Designing a minibinder against a DUF2007 domain-containing protein

The target is a DUF2007 domain-containing protein from Acidimicrobiales, and the sequence used here may be just one domain of it.

Target sequence: MGWFARRKAAGVEHEEHEEPVVIDLGLQKGFEVEYQVSRLHELGLEVFLLAQSENPRLGDLFPKHCRLYVPPADVPRVRAELEAVGLL

The site spans an acidic loop (His14 to Pro20), a strand with its flanking residues (Glu46 to Ser53), a helical patch (Pro56 and Arg57), and a second stretch of strand and loop (Arg67 to Pro71).

The 63-residue starting binder: SREVILQMVREMAIEIRQAKAAGKSREERREMVEKRAKFLRKYSRSFSREEVEELIRGLEREV

Predicted structure:
Amino acid sequence: MGWFARRKAAGVEHEEHEEPVVIDLGLQKGFEVEYQVSRLHELGLEVFLLAQSENPRLGDLFPKHCRLYVPPADVPRVRAELEAVGLL
Amino acid sequence: SREVILQMVREMAIEIRQAKAAGKSREERREMVEKRAKFLRKYSRSFSREEVEELIRGLEREV
Repeated sequence: MGWFARRKAAGVEHEEHEEPVVIDLGLQKGFEVEYQVSRLHELGLEVFLLAQSENPRLGDLFPKHCRLYVPPADVPRVRAELEAVGLL
Repeated sequence: SREVILQMVREMAIEIRQAKAAGKSREERREMVEKRAKFLRKYSRSFSREEVEELIRGLEREV
């Protein structure tokens, strides 16, 4: 229960319901990013990967434009994890 | 902001369309929509529940 539901001292809930932050990963091999996203999920970080191919006729081995949608509270941790593996 | 969610939904729709073009099964594409709908319902608080369900129906139309 450590994701988006947390208490502030003032008890204001709306700040914790802000929309996800996008982290643009640029062109990446999709399977490499999917592997790292799976690791983030194991850490309890609820991120959502969206990957677009510039040419949809190409196979999954070609680079895709990857964007990661991240809960605001988790952004610092997610950035640190991605930097550690060279995706940022 | 609502713009981040709208952009995310556009990207989700593209992904489902690309999965269809790549020959993914209808069941597989419905699972894609289900996972995305779960995320949208959690993280689209600036949209009303009715607005979120309409966005999800848009994704279902891509299946």

Every structure and binding effect described here is a computed prediction, not a measurement. Each candidate carries one or more swaps in the binder and is compared with the current lead, which at first is the starting design.

Candidate 1. Q: What does I14E, in the binder's first helix, do? A: Predicted affinity is about the same, so the current lead stays. The swap trades a hydrophobic side chain for an acidic one, but neither version docks convincingly, leaving no reliable contacts to compare.

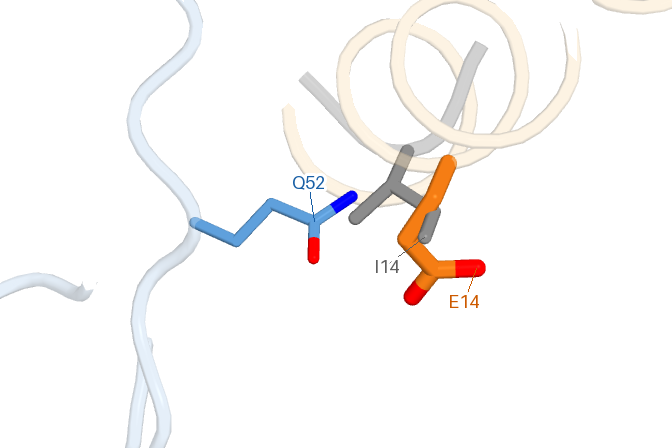
I14E near target Gln52, with the old side chain gray, the new one orange and target residues blue, as in all the close-ups. In every panel, a dashed line is a polar contact in that particular model; only those that persist from model to model count as bonds in the text.

Candidate 2. Q: How does R45N, in a binder loop, fare? A: It is predicted to be tolerated without gain and is not kept. With the positive charge removed, the binder's position on the target remains uncertain.

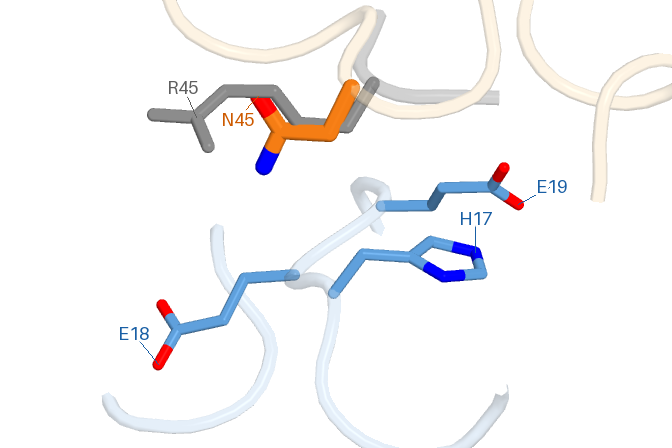
R45N with target His17, Glu18 and Glu19.

Candidate 3. Q: What follows from E11K/K42Y/R45K, in the first helix, second helix and loop, respectively? A: The set is predicted to impair binding and is dropped. It reverses a charge, adds a ring and exchanges one basic residue for another. Without trustworthy docking, contacts cannot explain the decline.

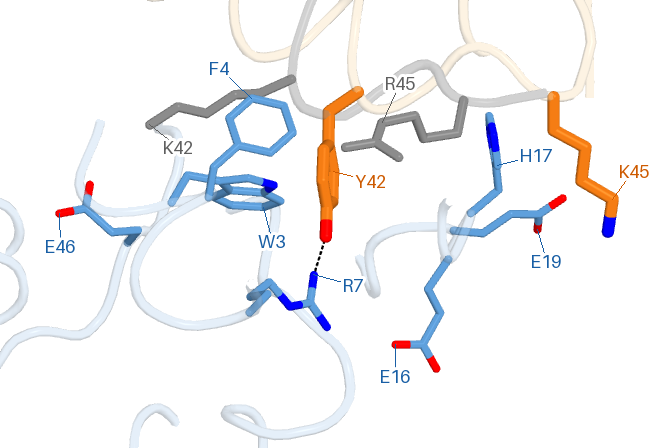
K42Y/R45K with target residues including Glu16, His17, Glu19 and Glu46.

Candidate 4. Q: What about S1H/E11M/R45N, at the binder's N-terminus, first helix and loop? A: Predicted affinity is lower, and the current lead stays. R45N alone was neutral, which casts suspicion on the other swaps or the combination, but there is still no dependable interface to inspect.

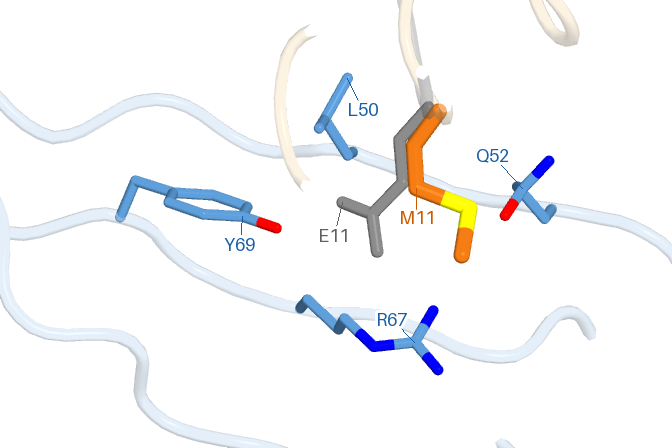
E11M with target Leu50, Gln52, Arg67 and Tyr69.

Candidate 5. Q: What is the effect of M8R/E11A/F39N, spread over both helices? A: These swaps are expected to hurt and are discarded. Two hydrophobic side chains turn polar and an acid is removed. Placement stays unresolved, so no particular contact can be blamed.

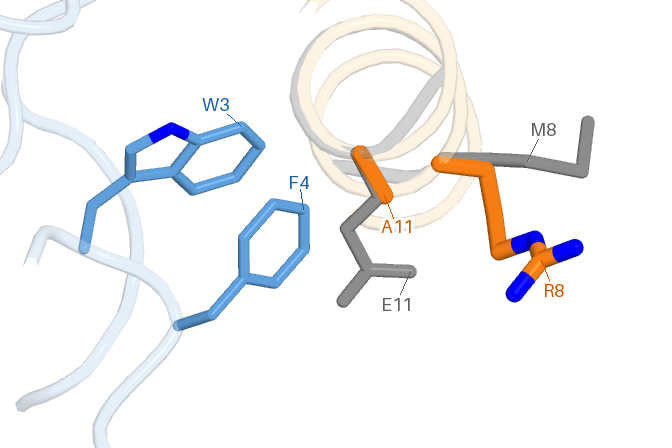
M8R/E11A near target Trp3 and Phe4, with the old binder laid onto the new pose.

Candidate 6. Q: How does E11L/Y43F/R45L, in the first helix and loop, compare? A: This more hydrophobic set is computed to be unfavorable and is rejected. Docking again offers no explanation. Every candidate with lower predicted affinity so far has replaced binder Glu11, though always alongside other swaps.

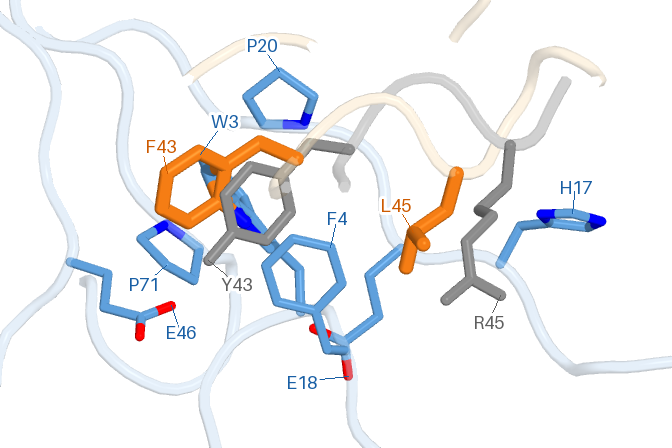
Y43F/R45L with target residues including His17, Glu18, Pro20, Glu46 and Pro71.

Candidate 7. Q: What does F39Y, in the second helix, do? A: It is predicted to improve binding, and this candidate becomes the current lead. With Phe39 the binder had no settled placement. Tyr39 rests against target Phe48 and hydrogen-bonds to the backbone of target Glu46 and Tyr69. The only chemical addition is a hydroxyl, which probably anchors the ring in one position.

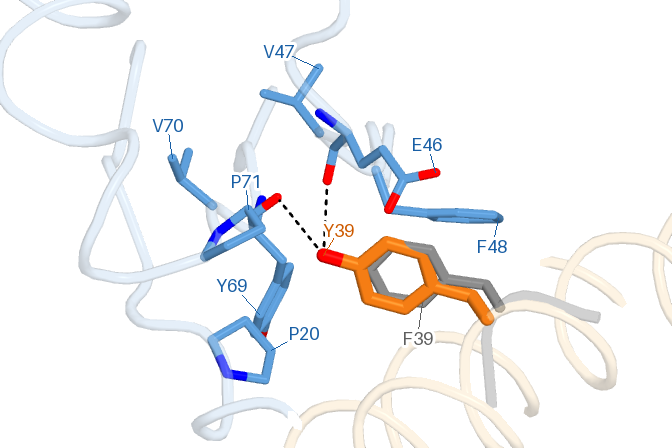
F39Y with target residues including Glu46, Phe48 and Tyr69.

Candidate 8. Q: What happens with S1H alone, at the binder's N-terminus? A: Predicted affinity is essentially unchanged, and the swap is not kept. Ser1 hydrogen-bonds to target Glu19, whereas His1 only grazes it. Elsewhere, binder Gln18 gains contact with target Ser53, and binder Lys24 forms a salt bridge with target Asp60. Either the terminal bond matters little or these gains offset it.

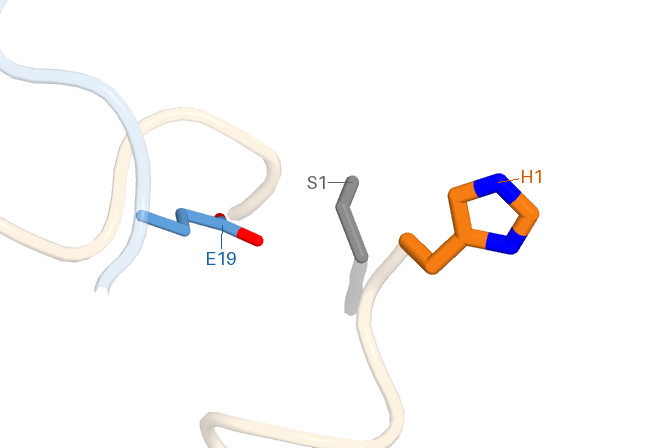
S1H with target Glu19.

Candidate 9. Q: How does A37G, in the second helix, fare? A: It is predicted to be tolerated, with no benefit, so the current lead stays. Neither residue makes lasting contact with the target. Glycine often weakens helices, but no such cost is evident here.

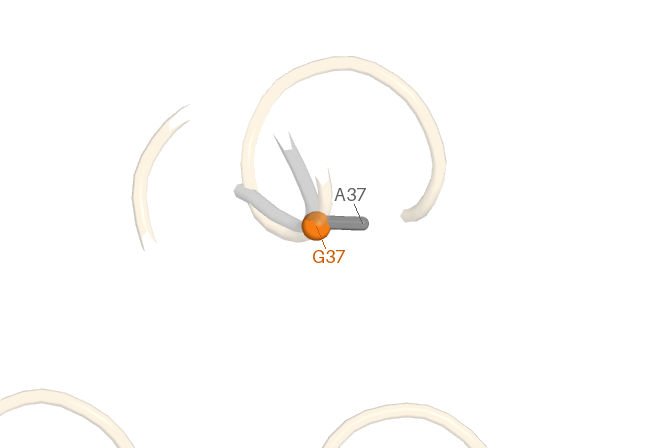
A37G, with no target residue close enough to be drawn.

Candidate 10. Q: What comes of A21I/R29L/S48T, in the first helix, second helix and a loop? A: The set is predicted to be advantageous, and all three swaps enter the current lead. Ala21 hardly reaches target Pro56 and Arg57, while the larger Ile21 nestles against both. Binder Gln18 also gains contact with target Ser53. Positions 29 and 48 have no steady contact before or after. Ile21 is thus the likeliest contributor, since it suits a proline ring and arginine's hydrocarbon stem, but it is not tested alone.

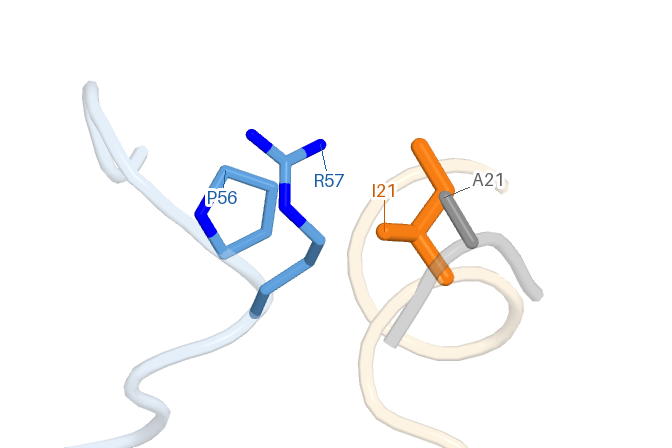
A21I with target Pro56 and Arg57.

Candidate 11. Q: What does M8V, in the first helix, do? A: It is predicted to be severely damaging and is rejected. Met8 lies against target Pro20 and Tyr69, and with Val8 the binder no longer docks convincingly. Valine is hydrophobic too, but it is probably too short to fill this space, and its branching suits a helix less well.

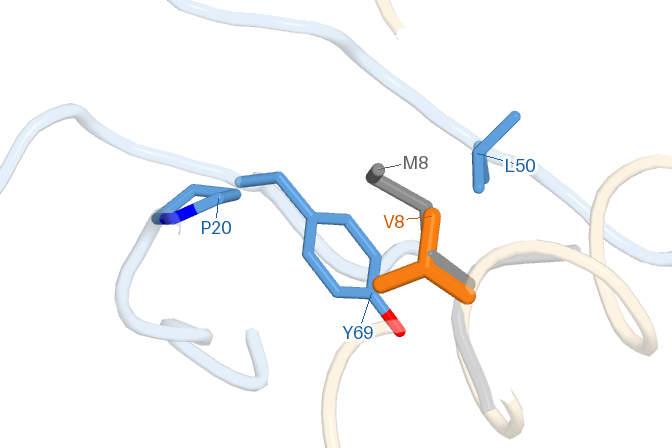
M8V with target Pro20, Leu50 and Tyr69, with the variant laid onto the earlier design's pose.

Candidate 12. Q: What about E11Q, also in the first helix? A: Predicted affinity is far lower, so Glu11 stays. The glutamate contacts target Leu50 and Tyr69, hydrogen-bonds to that tyrosine and forms a salt bridge with target Arg67. Gln11 still touches Leu50 and hydrogen-bonds to Arg67, but loses the salt bridge and the Tyr69 contacts. The two side chains are similar in shape, so the charged carboxylate appears to be what matters. This fits the earlier sets that replaced Glu11, without proving their cause.

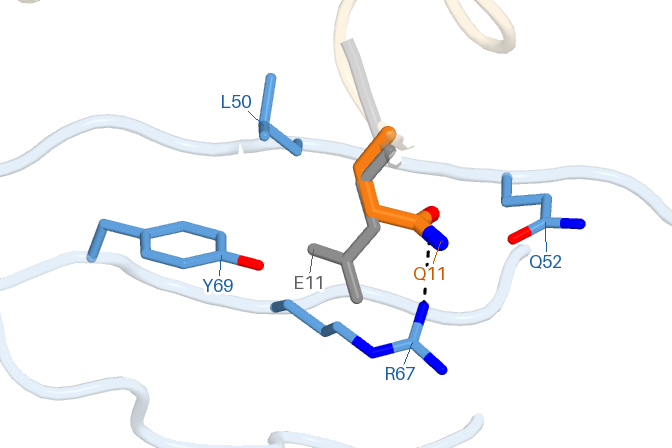
E11Q with target Leu50, Gln52, Arg67 and Tyr69.

Candidate 13. Q: How does K35R/R36E/S44Q, in the second helix and following loop, compare? A: It is computed to be roughly neutral and is not adopted. Arg35 makes less contact with target Phe48 than Lys35 did, Glu36 leans on that ring as Arg36 did, and Gln44 loses the faint contact of Ser44 with target Glu19. Elsewhere, the binder gains contact at target Pro20 and loses some at Leu50 and Tyr69. The charge reversal at position 36 suggests that this contact relies on the side chain's nonpolar part.

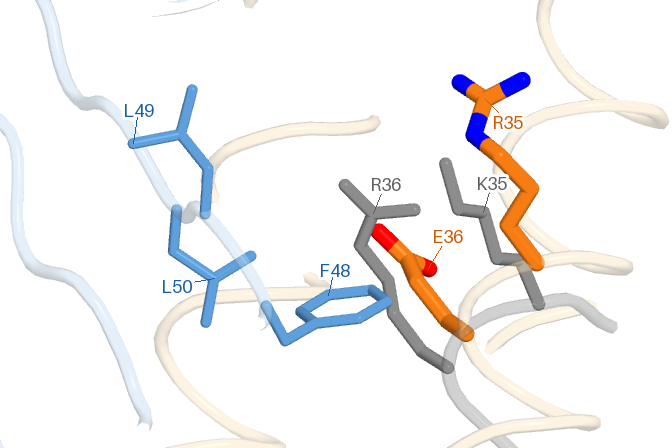
K35R/R36E with target Phe48, Leu49 and Leu50.

Candidate 14. Q: What is the effect of Y39I, in the second helix? A: It is expected to hurt, and Tyr39 is retained. Ile39 still meets target Phe48 but cannot make tyrosine's hydrogen bonds to the target backbone. The binder shifts, and its Lys42 loses a salt bridge with target Glu46. Both phenylalanine and isoleucine fall short here, which points to the hydroxyl as the useful feature.

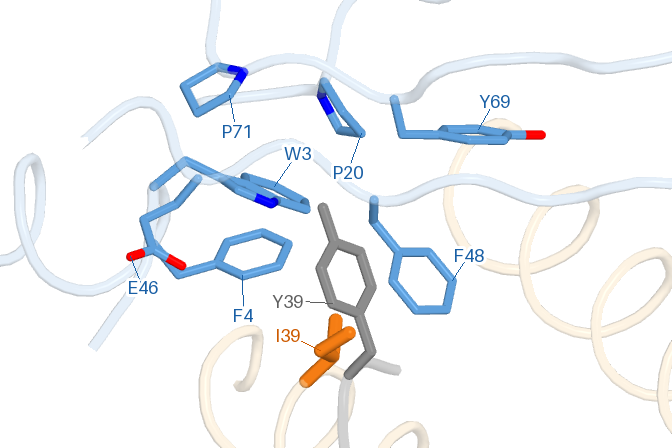
Y39I with target residues including Glu46, Phe48 and Tyr69.

Candidate 15. Q: What follows from E15M/S44N/S46K, in the first helix and loop? A: The set is predicted to impair binding greatly and is dropped. In the current lead, binder Glu15 touches target Leu50 and hydrogen-bonds to the backbone of target Ala51. Binder Ser46 bonds to target Glu19 through both backbone and side chain, while Ser44 only brushes it. The candidate has no reliable placement. Losing the side-chain bonds at positions 15 and 46 is a plausible cause, but the swaps cannot be separated.

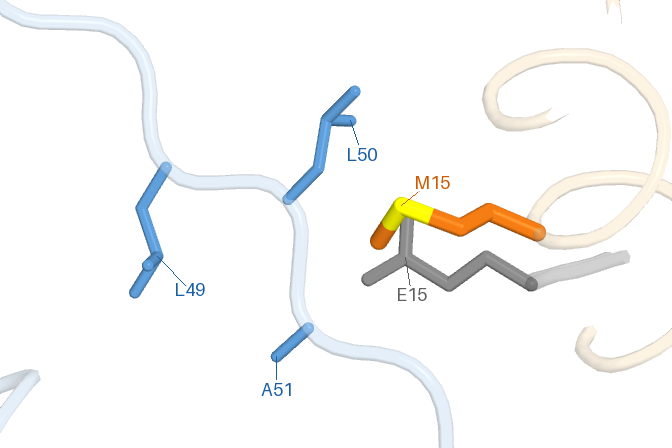
E15M with target Leu49, Leu50 and Ala51.

Candidate 16. Q: How does Q18S/A22F/S46R, in the first helix and loop, fare? A: It is computed to be unfavorable, so the current lead stays. Binder Gln18 lies along target Gln52, Ser53 and Pro56 and hydrogen-bonds to the Ser53 backbone, whereas Ser18 just skims Pro56. Phe22 reaches target Pro56 and Arg57 far better than Ala22 did, but binder Ile21 loses both. Arg46 keeps the backbone bond to target Glu19 and trades serine's side-chain bond for a salt bridge, while binder Arg45 loses its own backbone bond there. The new contacts seem not to repay the losses, though no swap is isolated.

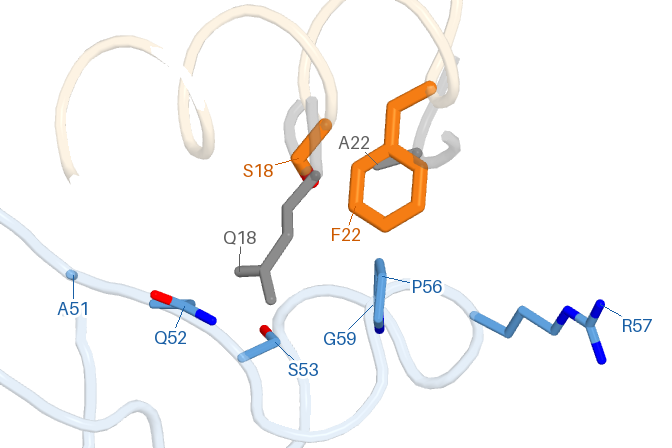
Q18S/A22F with target residues including Gln52, Ser53, Pro56 and Arg57.

Candidate 17. Q: What does R36F, in the second helix, do? A: Predicted affinity is much higher, and this candidate becomes the current lead. Both Arg36 and Phe36 contact target Phe48, but an aromatic ring probably covers it better than the flexible stem of arginine or glutamate. The interface also adjusts: binder Val4, Met8 and Glu11 gain contact with target Pro20, Leu50 and Gln52, respectively, while binder Ile5, Glu15 and Lys35 each lose a contact. The contacts alone do not explain the size of the gain.

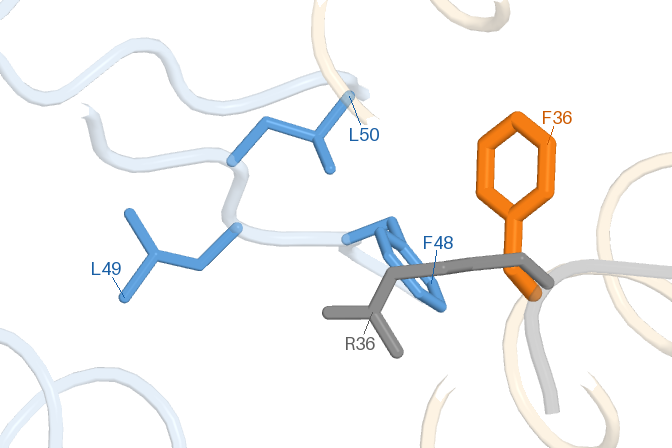
R36F with target Phe48, Leu49 and Leu50.

Candidate 17 is the best design overall. It carries A21I/R29L/R36F/F39Y/S48T, has a confidently modelled interface, and is predicted to bind far better than the start.

Final sequence: SREVILQMVREMAIEIRQAKIAGKSREELREMVEKFAKYLRKYSRSFTREEVEELIRGLEREV

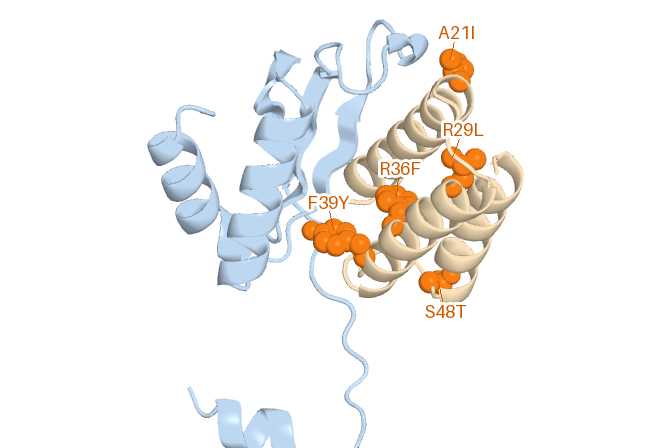
The whole final complex, with the target pale blue, the binder pale orange and side chains that differ from the start as orange spheres.

What does this target want from a binder? Single swaps give the clearest evidence. Around target Phe48, the predictions favor phenylalanine at binder position 36 and tyrosine at 39, whose hydroxyl can reach the target backbone. They also favor a long hydrophobic side chain, methionine, at position 8 against target Pro20, Leu50 and Tyr69, and glutamate at 11 to engage target Arg67 and Tyr69.

With less certainty, they favor isoleucine at binder position 21 against target Pro56 and Arg57, and the hydrogen-bonding side chains of binder Glu15, Gln18 and Ser46. In the final model, binder Lys42, Tyr43 and Arg45 also engage the target's acidic loop and Glu46, although no single swap establishes their value.

The predictions argue against shortening binder Met8, neutralizing Glu11 or giving up the hydroxyl of Tyr39. They also advise caution with added bulk or charge that comes at the expense of existing contacts.